Student: How does a binder grip a mostly helical surface where a few greasy side chains sit among many charged and polar ones that water already solvates well? That is the problem at this site on adenosylmethionine decarboxylase from Bacteroidota.

The target sequence is: MVGKHFILDVFECDERSISFVKSIQELCNNLVKVLELKKVEEAYKQFQPVGVTGILLLEESHLSIHTWPEKRYVALDIFSCKSFDTSKVEDLVIQCFQTKILKPTLIDRG

The starting nanobody, numbered sequentially rather than by an antibody scheme, is: EVQLLESGGGEVQPGGSLRLSCAASGFTFSRAALSWYRQAPGKQREWVSTILSRGLTLYAESVKGRFTISRDNAKNTLYLQMSSLRAEDTAVYYCATPKQPYGDLFGPDDLYWGQGTLVTVKP

The two are predicted to dock like this:
């Protein structure tokens, strides 16, 4: 086993909270801070009129996020070879996207 | 109208303890992220600690192990238990909550602020 892949489906999100790059970038920065990770590179794409794709290269992993405001849905992926607390990810997402409807999946890799 | 009212500040000897409180109203307290900030004379206001609606806590490195943030949703009150106080902890302490559910939860922008309560740690 070389790492864990946390896959989080987030439903019934607040539409405005998931519509724009600035909001998603701030969520990703919150995640990096709370999980004590180190960001190496990042890229975001703003879709029109709303919706975001974000990807972060981390020192030992990556994070990706895709939002569909029309569906009030977010797909969040975190892969890391270091242990991280998935409950912190859930707590941040619940706080920032104002929802409690999550479907977490944790997969061992390798 | 959002209102945040800090109390519990005072003078204390080095190594001492204080408990700060922040009474809150005008928003759904149980769903809010809540933070403590502090500002020493002549310095910028700095983040101390944040607690999220589900109880996740995060602390500035300078206070880890000495300060404990907590919340009582039934009383709409945020707390900061401070122990092992040092001279550098002397500051006005502020309670804060974000204006939006999203954004930088650990930074000073777009927050509602209380009036502050002074903590003085004698040299």
């Amino acid at each position: 086993m070389v790492g864990k892949h946390f896959i989080l489906d987030v439903f019934e999100c607040d539409e405005r909270s998931i519509s724009f790059v600035k909001s998603i970038q701030e969520l990703c920065n919150n995640l990096v801070k709370v999980l004590e990770l180190k960001k190496v590179e990042e890229a975001y794409k703003q879709f029109q009129p709303v919706g975001v794709t974000g990807i972060l290269l981390l020192e030992e992993s990556h994070l990706s996020i895709h939002t569909w405001p029309e569906k009030r849905y977010v797909a969040l992926d975190i892969f890391s070879c270091k242990s991280f607390d998935t409950s912190k990810v859930e707590d941040l997402v619940i706080q920032c996207f104002q929802t409690k409807i999550l479907k977490p999946t944790l997969i061992d890799r390798g | 109208e959002v209102q945040l009212l800090e109390s519990g500040g005072g003078e204390v000897q080095p190594g001492g303890s204080l408990r700060l409180s922040c009474a809150a109203s005008g928003f759904t307290f149980s769903r809010a992220a809540l933070s403590w900030y502090r500002q020493a004379p002549g310095k910028q206001r700095e983040w101390v600690s944040t607690i999220l609606s589900r109880g996740l806590t995060l602390y500035a490195e300078s206070v880890k192990g000495r300060f404990t943030i907590s919340r009582d949703n039934a009383k709409n009150t945020l707390y900061l238990q401070m122990s092992s106080l040092r001279a550098e902890d002397t500051a006005v302490y502020y309670c804060a909550t974000p204006k939006q559910p999203y954004g930088d939860l650990f930074g000073p922008d777009d927050l509602y602020w209380g009036q502050g309560t002074l903590v003085t740690v004698k040299p």

Tutor: Every structure and binding outcome here is computed, not measured. The binder's CDR1 and CDR2 loops meet the target helix bearing D91 and Q95, while CDR3 reaches S23, N30 and their neighbours.

Student: Would G103S be a step backward for this binder?

Tutor: Yes, predicted binding worsens. Either residue at this CDR3 position makes a backbone hydrogen bond to target N30, and binder P101 even gains contact with target C96. The contacts don't explain the loss; the loop may need glycine's backbone freedom.

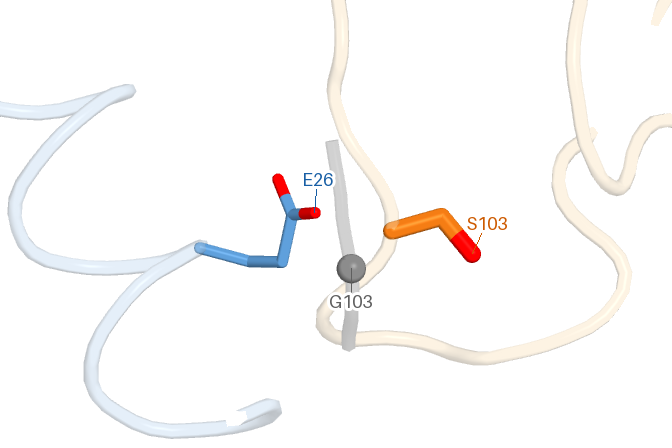
G103S near target E26, with the old side chain gray, the new one orange and target residues blue. Throughout, dashed lines are the polar contacts of just the one model drawn; the description keeps to bonds found in a majority of the models.

Student: Would the L56H variant be preferred over the working design?

Tutor: No, the working design is predicted to bind better. In CDR2, leucine rests against target K88 and D91. Histidine keeps those contacts and hydrogen-bonds to target S87 and D91, but binder R31, A33 and L52 lose contacts with target Q95, apparently a poor trade.

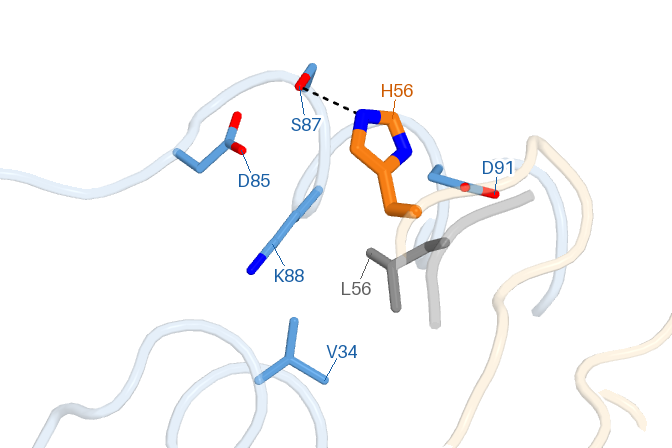
L56H among target S87, K88 and D91.

Student: Does R54N loosen the binder's hold?

Tutor: Yes, greatly, by prediction. This CDR2 arginine lies against target I94 and forms a salt bridge with D91. Asparagine lacks its reach and charge, a plausible cause, though the variant cannot be placed reliably.

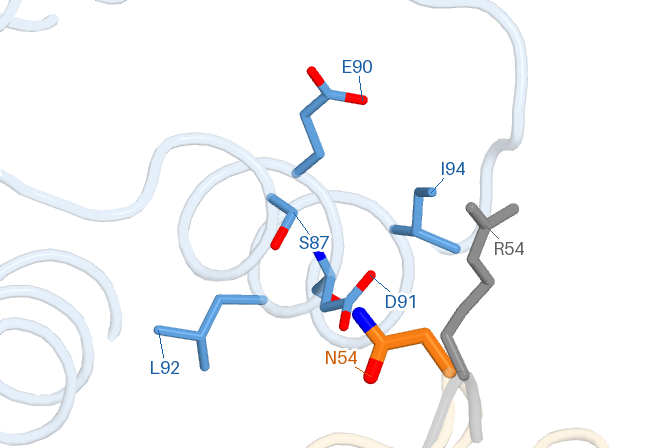
R54N laid onto the earlier design's pose, near target E90, D91 and I94.

Student: Would leaving out F106Y mean missing a better binder?

Tutor: No, predicted binding declines steeply. The CDR3 phenylalanine nestles against target N30, K33 and V34. With tyrosine the binding geometry is uncertain; perhaps its hydroxyl finds neither room nor a partner.

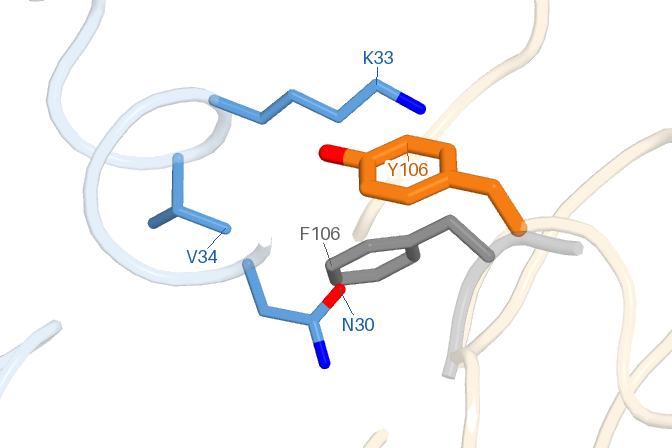
F106Y beside target N30, K33 and V34.

Student: So if I introduce Y102W, does binding go down?

Tutor: No, it is predicted to go up, and Y102W enters the working design. Both rings contact target R16, S17 and S23, and binder L52 now also meets target D91. The broader indole may cover the same patch more fully.

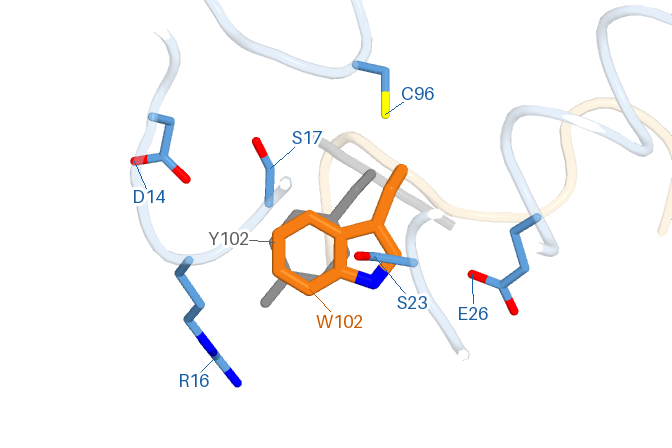
Y102W with target R16, S17 and S23.

Student: What's P101G likely to do to binding?

Tutor: Diminish it sharply, the prediction says. Proline leans on target Q98, whereas glycine only grazes Q95 and Q98, and neighbouring binder W102 leaves target R16 and S17 for C96. Proline's rigidity probably helps aim the tryptophan.

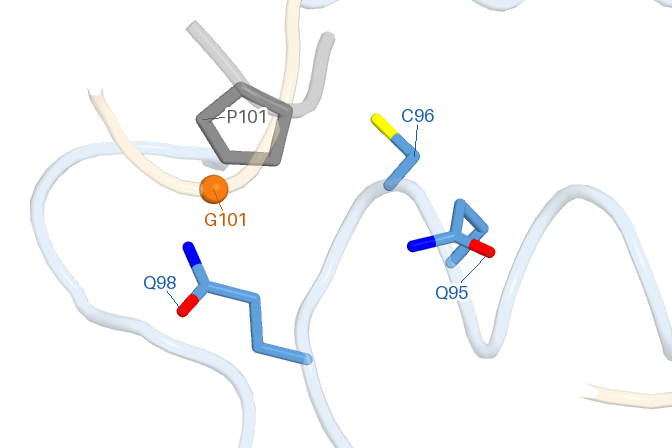
P101G near target Q95, C96 and Q98.

Student: Would S53L set the binder back?

Tutor: No, it is a predicted step forward, and the working design takes it. This CDR2 position keeps its backbone hydrogen bond to target Q95 and exchanges serine's side-chain bond for packing against target I94 and Q95. Covering that surface seems worth more than the hydroxyl's bond.

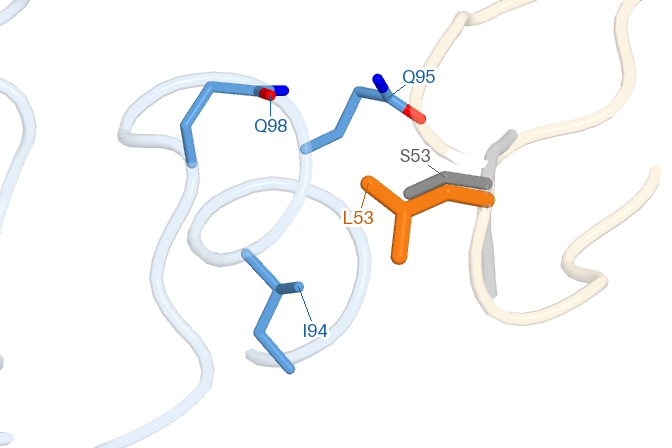
S53L beside target I94, Q95 and Q98.

Student: Would the D110G variant engage the target better than the working design?

Tutor: No, they are predicted to bind about equally, so aspartate stays. In CDR3 it only brushes target K22, and glycine makes no lasting contact, so there seems little to lose.

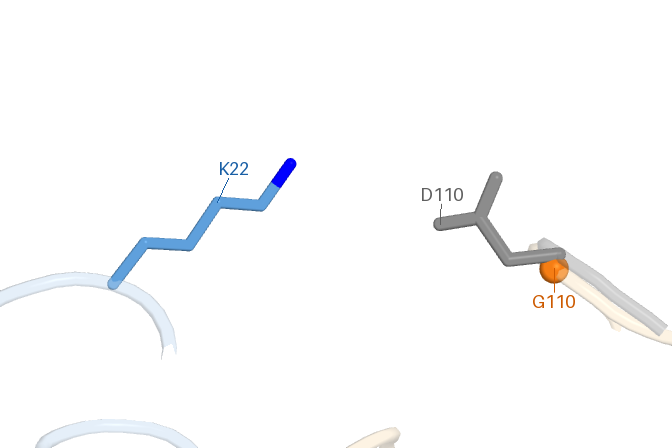
D110G near target K22.

Student: Does L52D reduce the hold on the target?

Tutor: Yes, the modelled hold is far weaker, with no dependable pose. This CDR2 leucine sits against target D91, L92 and Q95. Aspartate would replace a greasy contact with a negative charge beside target D91, probably a double penalty.

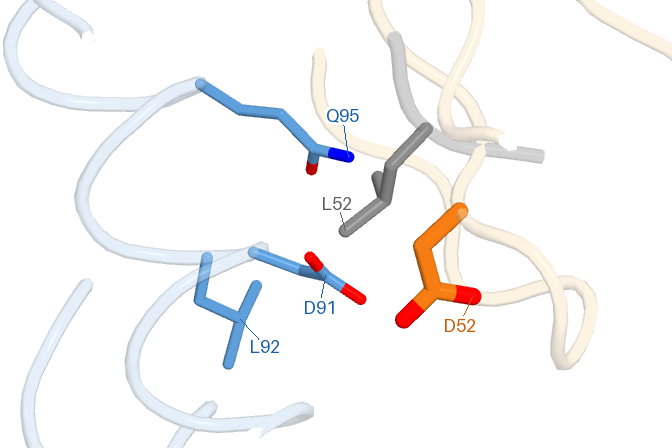
L52D with target D91, L92 and Q95.

Student: If I skip L53G, am I missing a better binder?

Tutor: No, computed binding declines. The backbone bond to target Q95 survives, but the packing on I94 and Q95 goes, as does binder R31's hydrogen bond to target Q98. A regained salt bridge from binder R54 to target D91 apparently cannot compensate.

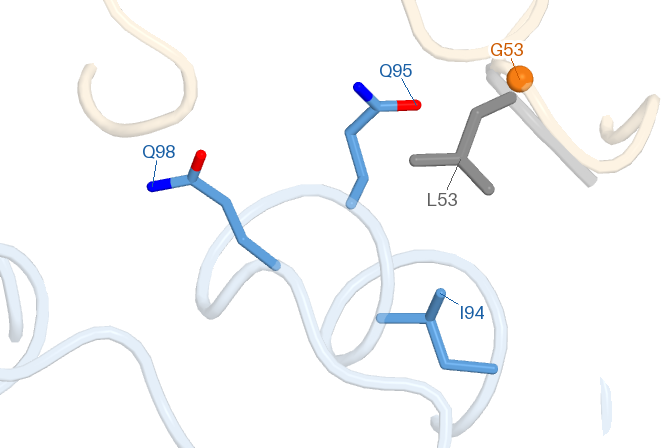
L53G beside target I94, Q95 and Q98.

Student: If I put in P98L, does binding drop?

Tutor: No, it is expected to rise, and the change joins the working design. Neither residue at this CDR3 position steadily touches the target. Binder R31 gains a backbone hydrogen bond to target Q98, although binder D110 approaches the like-charged target E26. The benefit is presumably indirect, through loop shape.

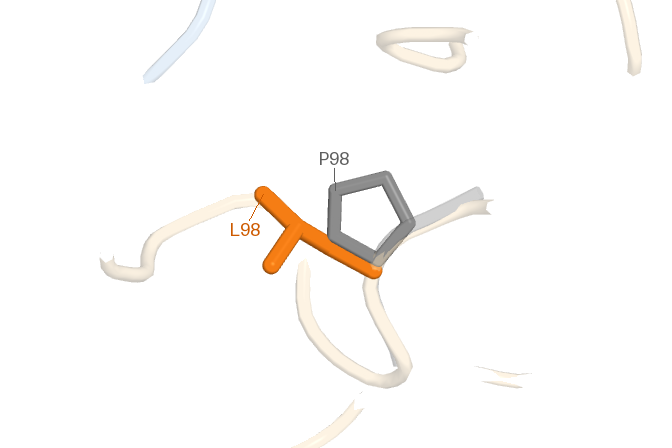
P98L, with no target residue close enough to draw.

Student: What is G103S likely to do in this working design?

Tutor: Diminish predicted binding, as before. The backbone bond to target N30 persists, binder P101 meets target C96, and binder D104 replaces D110 near target E26's negative charge. That suggests serine shifts the loop.

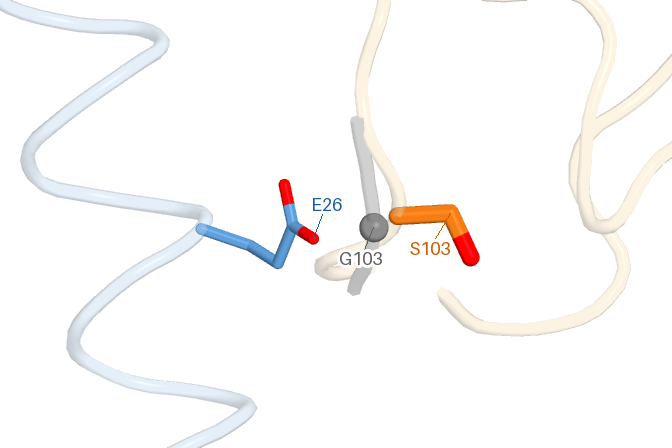
G103S in the updated design, near target E26.

Student: Would Q100G be a step backward?

Tutor: Yes, a large one in the prediction. This CDR3 glutamine merely skims target R16, glycine has no stable contact, and binder R31 loses its backbone bond to target Q98. That hardly explains so large a loss; added loop flexibility might.

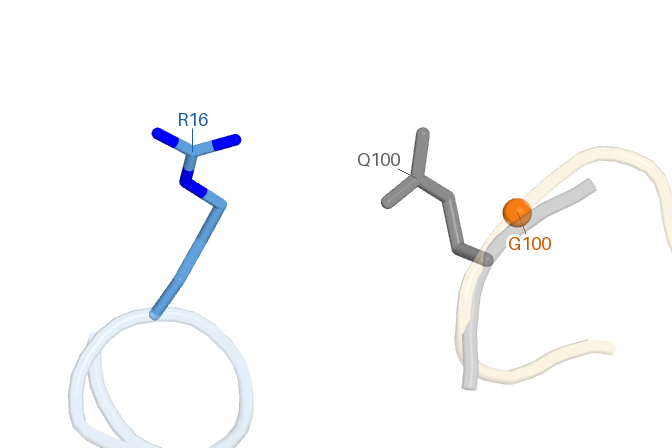
Q100G near target R16.

Student: Would L105S be preferred over the working design?

Tutor: No, the working design is expected to bind far better. The CDR3 leucine both presses against target N30 and hydrogen-bonds to it through the backbone. Serine yields no trustworthy pose, so I can only infer that leucine's nonpolar bulk helps seat the loop.

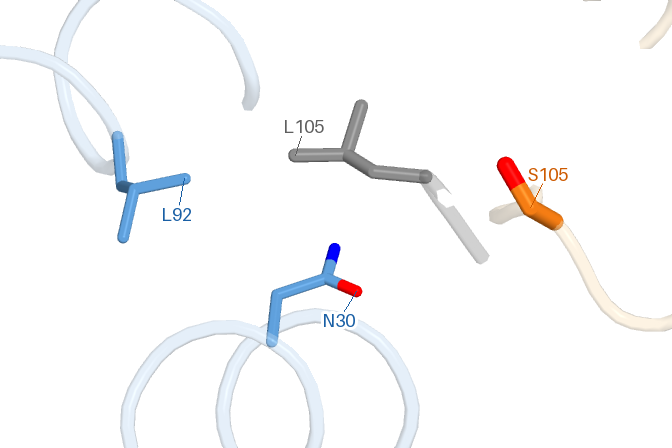
L105S laid onto the earlier design's pose, near target N30 and L92.

Student: Does G103V weaken the binder's grip?

Tutor: Yes, the predicted grip is much weaker. Valine loses glycine's backbone bond to target N30 and scarcely reaches E26 or N30, while binder R31 loses its backbone bond to target Q98. A branched side chain probably distorts this turn more than serine does.

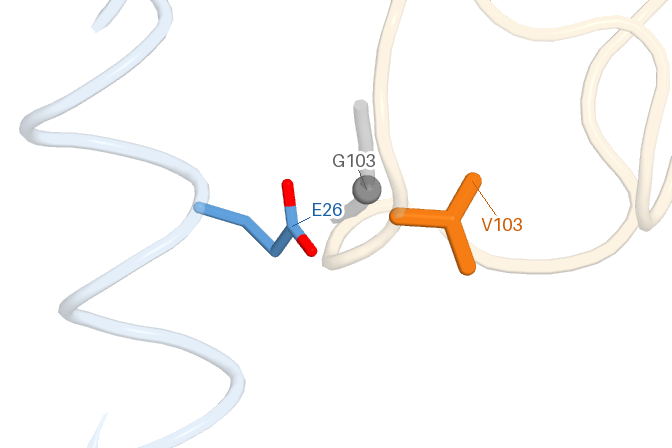
G103V near target E26.

Student: Would omitting A32N mean passing over a better binder?

Tutor: No, modelled binding falls sharply. Both residues at this CDR1 position only graze target Q95, but binder R31 loses its backbone bonds to target Q95 and Q98, and binder A33 trades packing on Q95 for a backbone bond. The larger residue seems to displace CDR1, outweighing binder R54's new contacts with target E90 and D91.

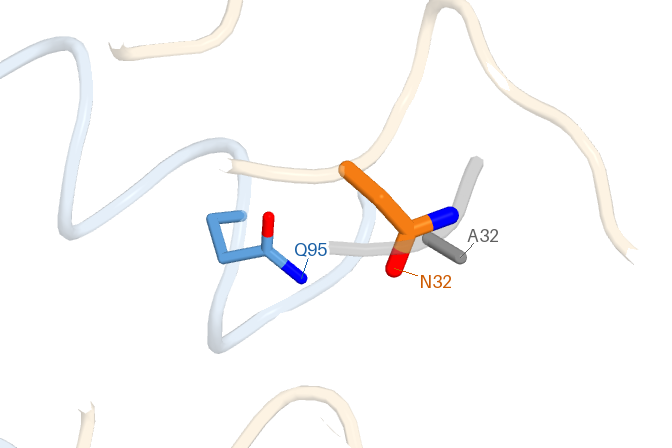
A32N beside target Q95.

Student: And with L52Y, does binding go down?

Tutor: Yes, the predicted drop is large. Of leucine's target partners, D91, L92 and Q95, tyrosine keeps only L92. Binder L53 also loses target I94, and binder R31 its backbone bonds. The ring is probably too bulky for this spot.

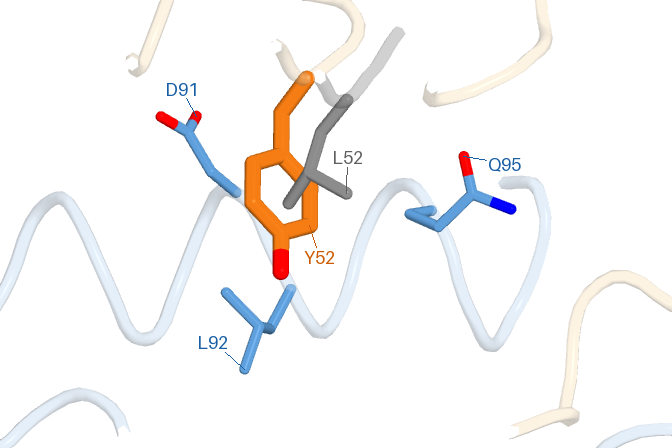
L52Y with target D91, L92 and Q95.

Student: What should I expect from D104N?

Tutor: Little change in predicted binding, so aspartate remains. Either CDR3 residue makes only glancing contact with target E26 and N30. Binder D110 no longer sits close to target E26, with no evident benefit.

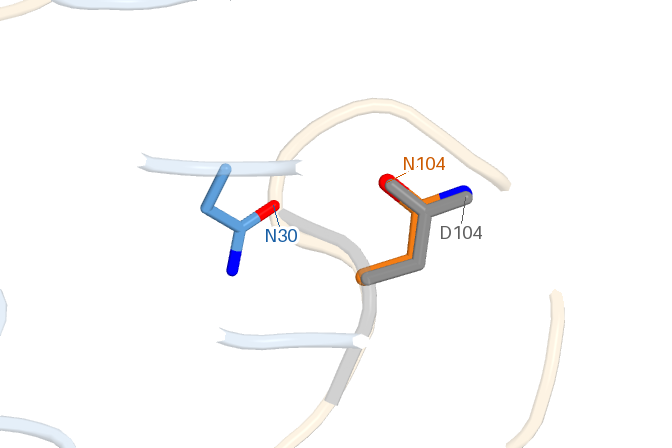
D104N near target N30.

Student: Would L53S move the binder backward?

Tutor: Yes, predicted binding worsens greatly. Serine regains its side-chain bond to target Q95 but gives up leucine's packing on I94 and Q95, and binder R31 loses its backbone bond to target Q98. As with glycine, the missing packing looks costly.

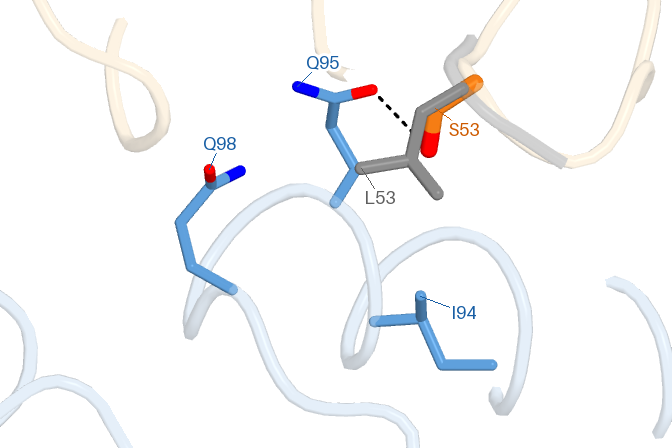
L53S beside target I94, Q95 and Q98.

Student: Which design ranks highest overall?

Tutor: The one carrying S53L, P98L and Y102W. It is predicted to bind far better than the start, with a confidently modelled interface.

Its sequence is: EVQLLESGGGEVQPGGSLRLSCAASGFTFSRAALSWYRQAPGKQREWVSTILLRGLTLYAESVKGRFTISRDNAKNTLYLQMSSLRAEDTAVYYCATLKQPWGDLFGPDDLYWGQGTLVTVKP

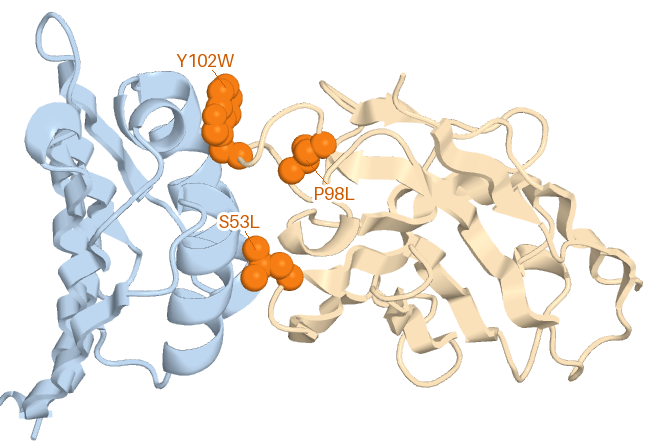
The whole final complex, with the target pale blue, the binder pale orange and side chains that differ from the start as orange spheres.

Student: So what does this target want from a binder?

Tutor: The predictions favor well-fitted nonpolar side chains alongside backbone hydrogen bonds. Against the target helix from D91 to Q95, they prefer leucines at binder positions 52, 53 and 56 and arginine at 54. A small alanine at 32 appears to let binder R31 keep its backbone bonds to target Q95 and Q98.

In CDR3, they favor tryptophan at 102 against target S17 and S23, leucine at 105 on target N30, and phenylalanine at 106 on target K33 and V34. Binder L98, Q100, P101 and G103 are preferred too, probably for loop shape, while 104 and 110 tolerate the changes tried.

They argue against an acid or a large ring at binder position 52, small residues at 53, any tested replacement for glycine at 103, glycine at 100 or 101, and hydroxyls at 105 or 106. An extra hydrogen bond is not expected to help here when it costs existing packing.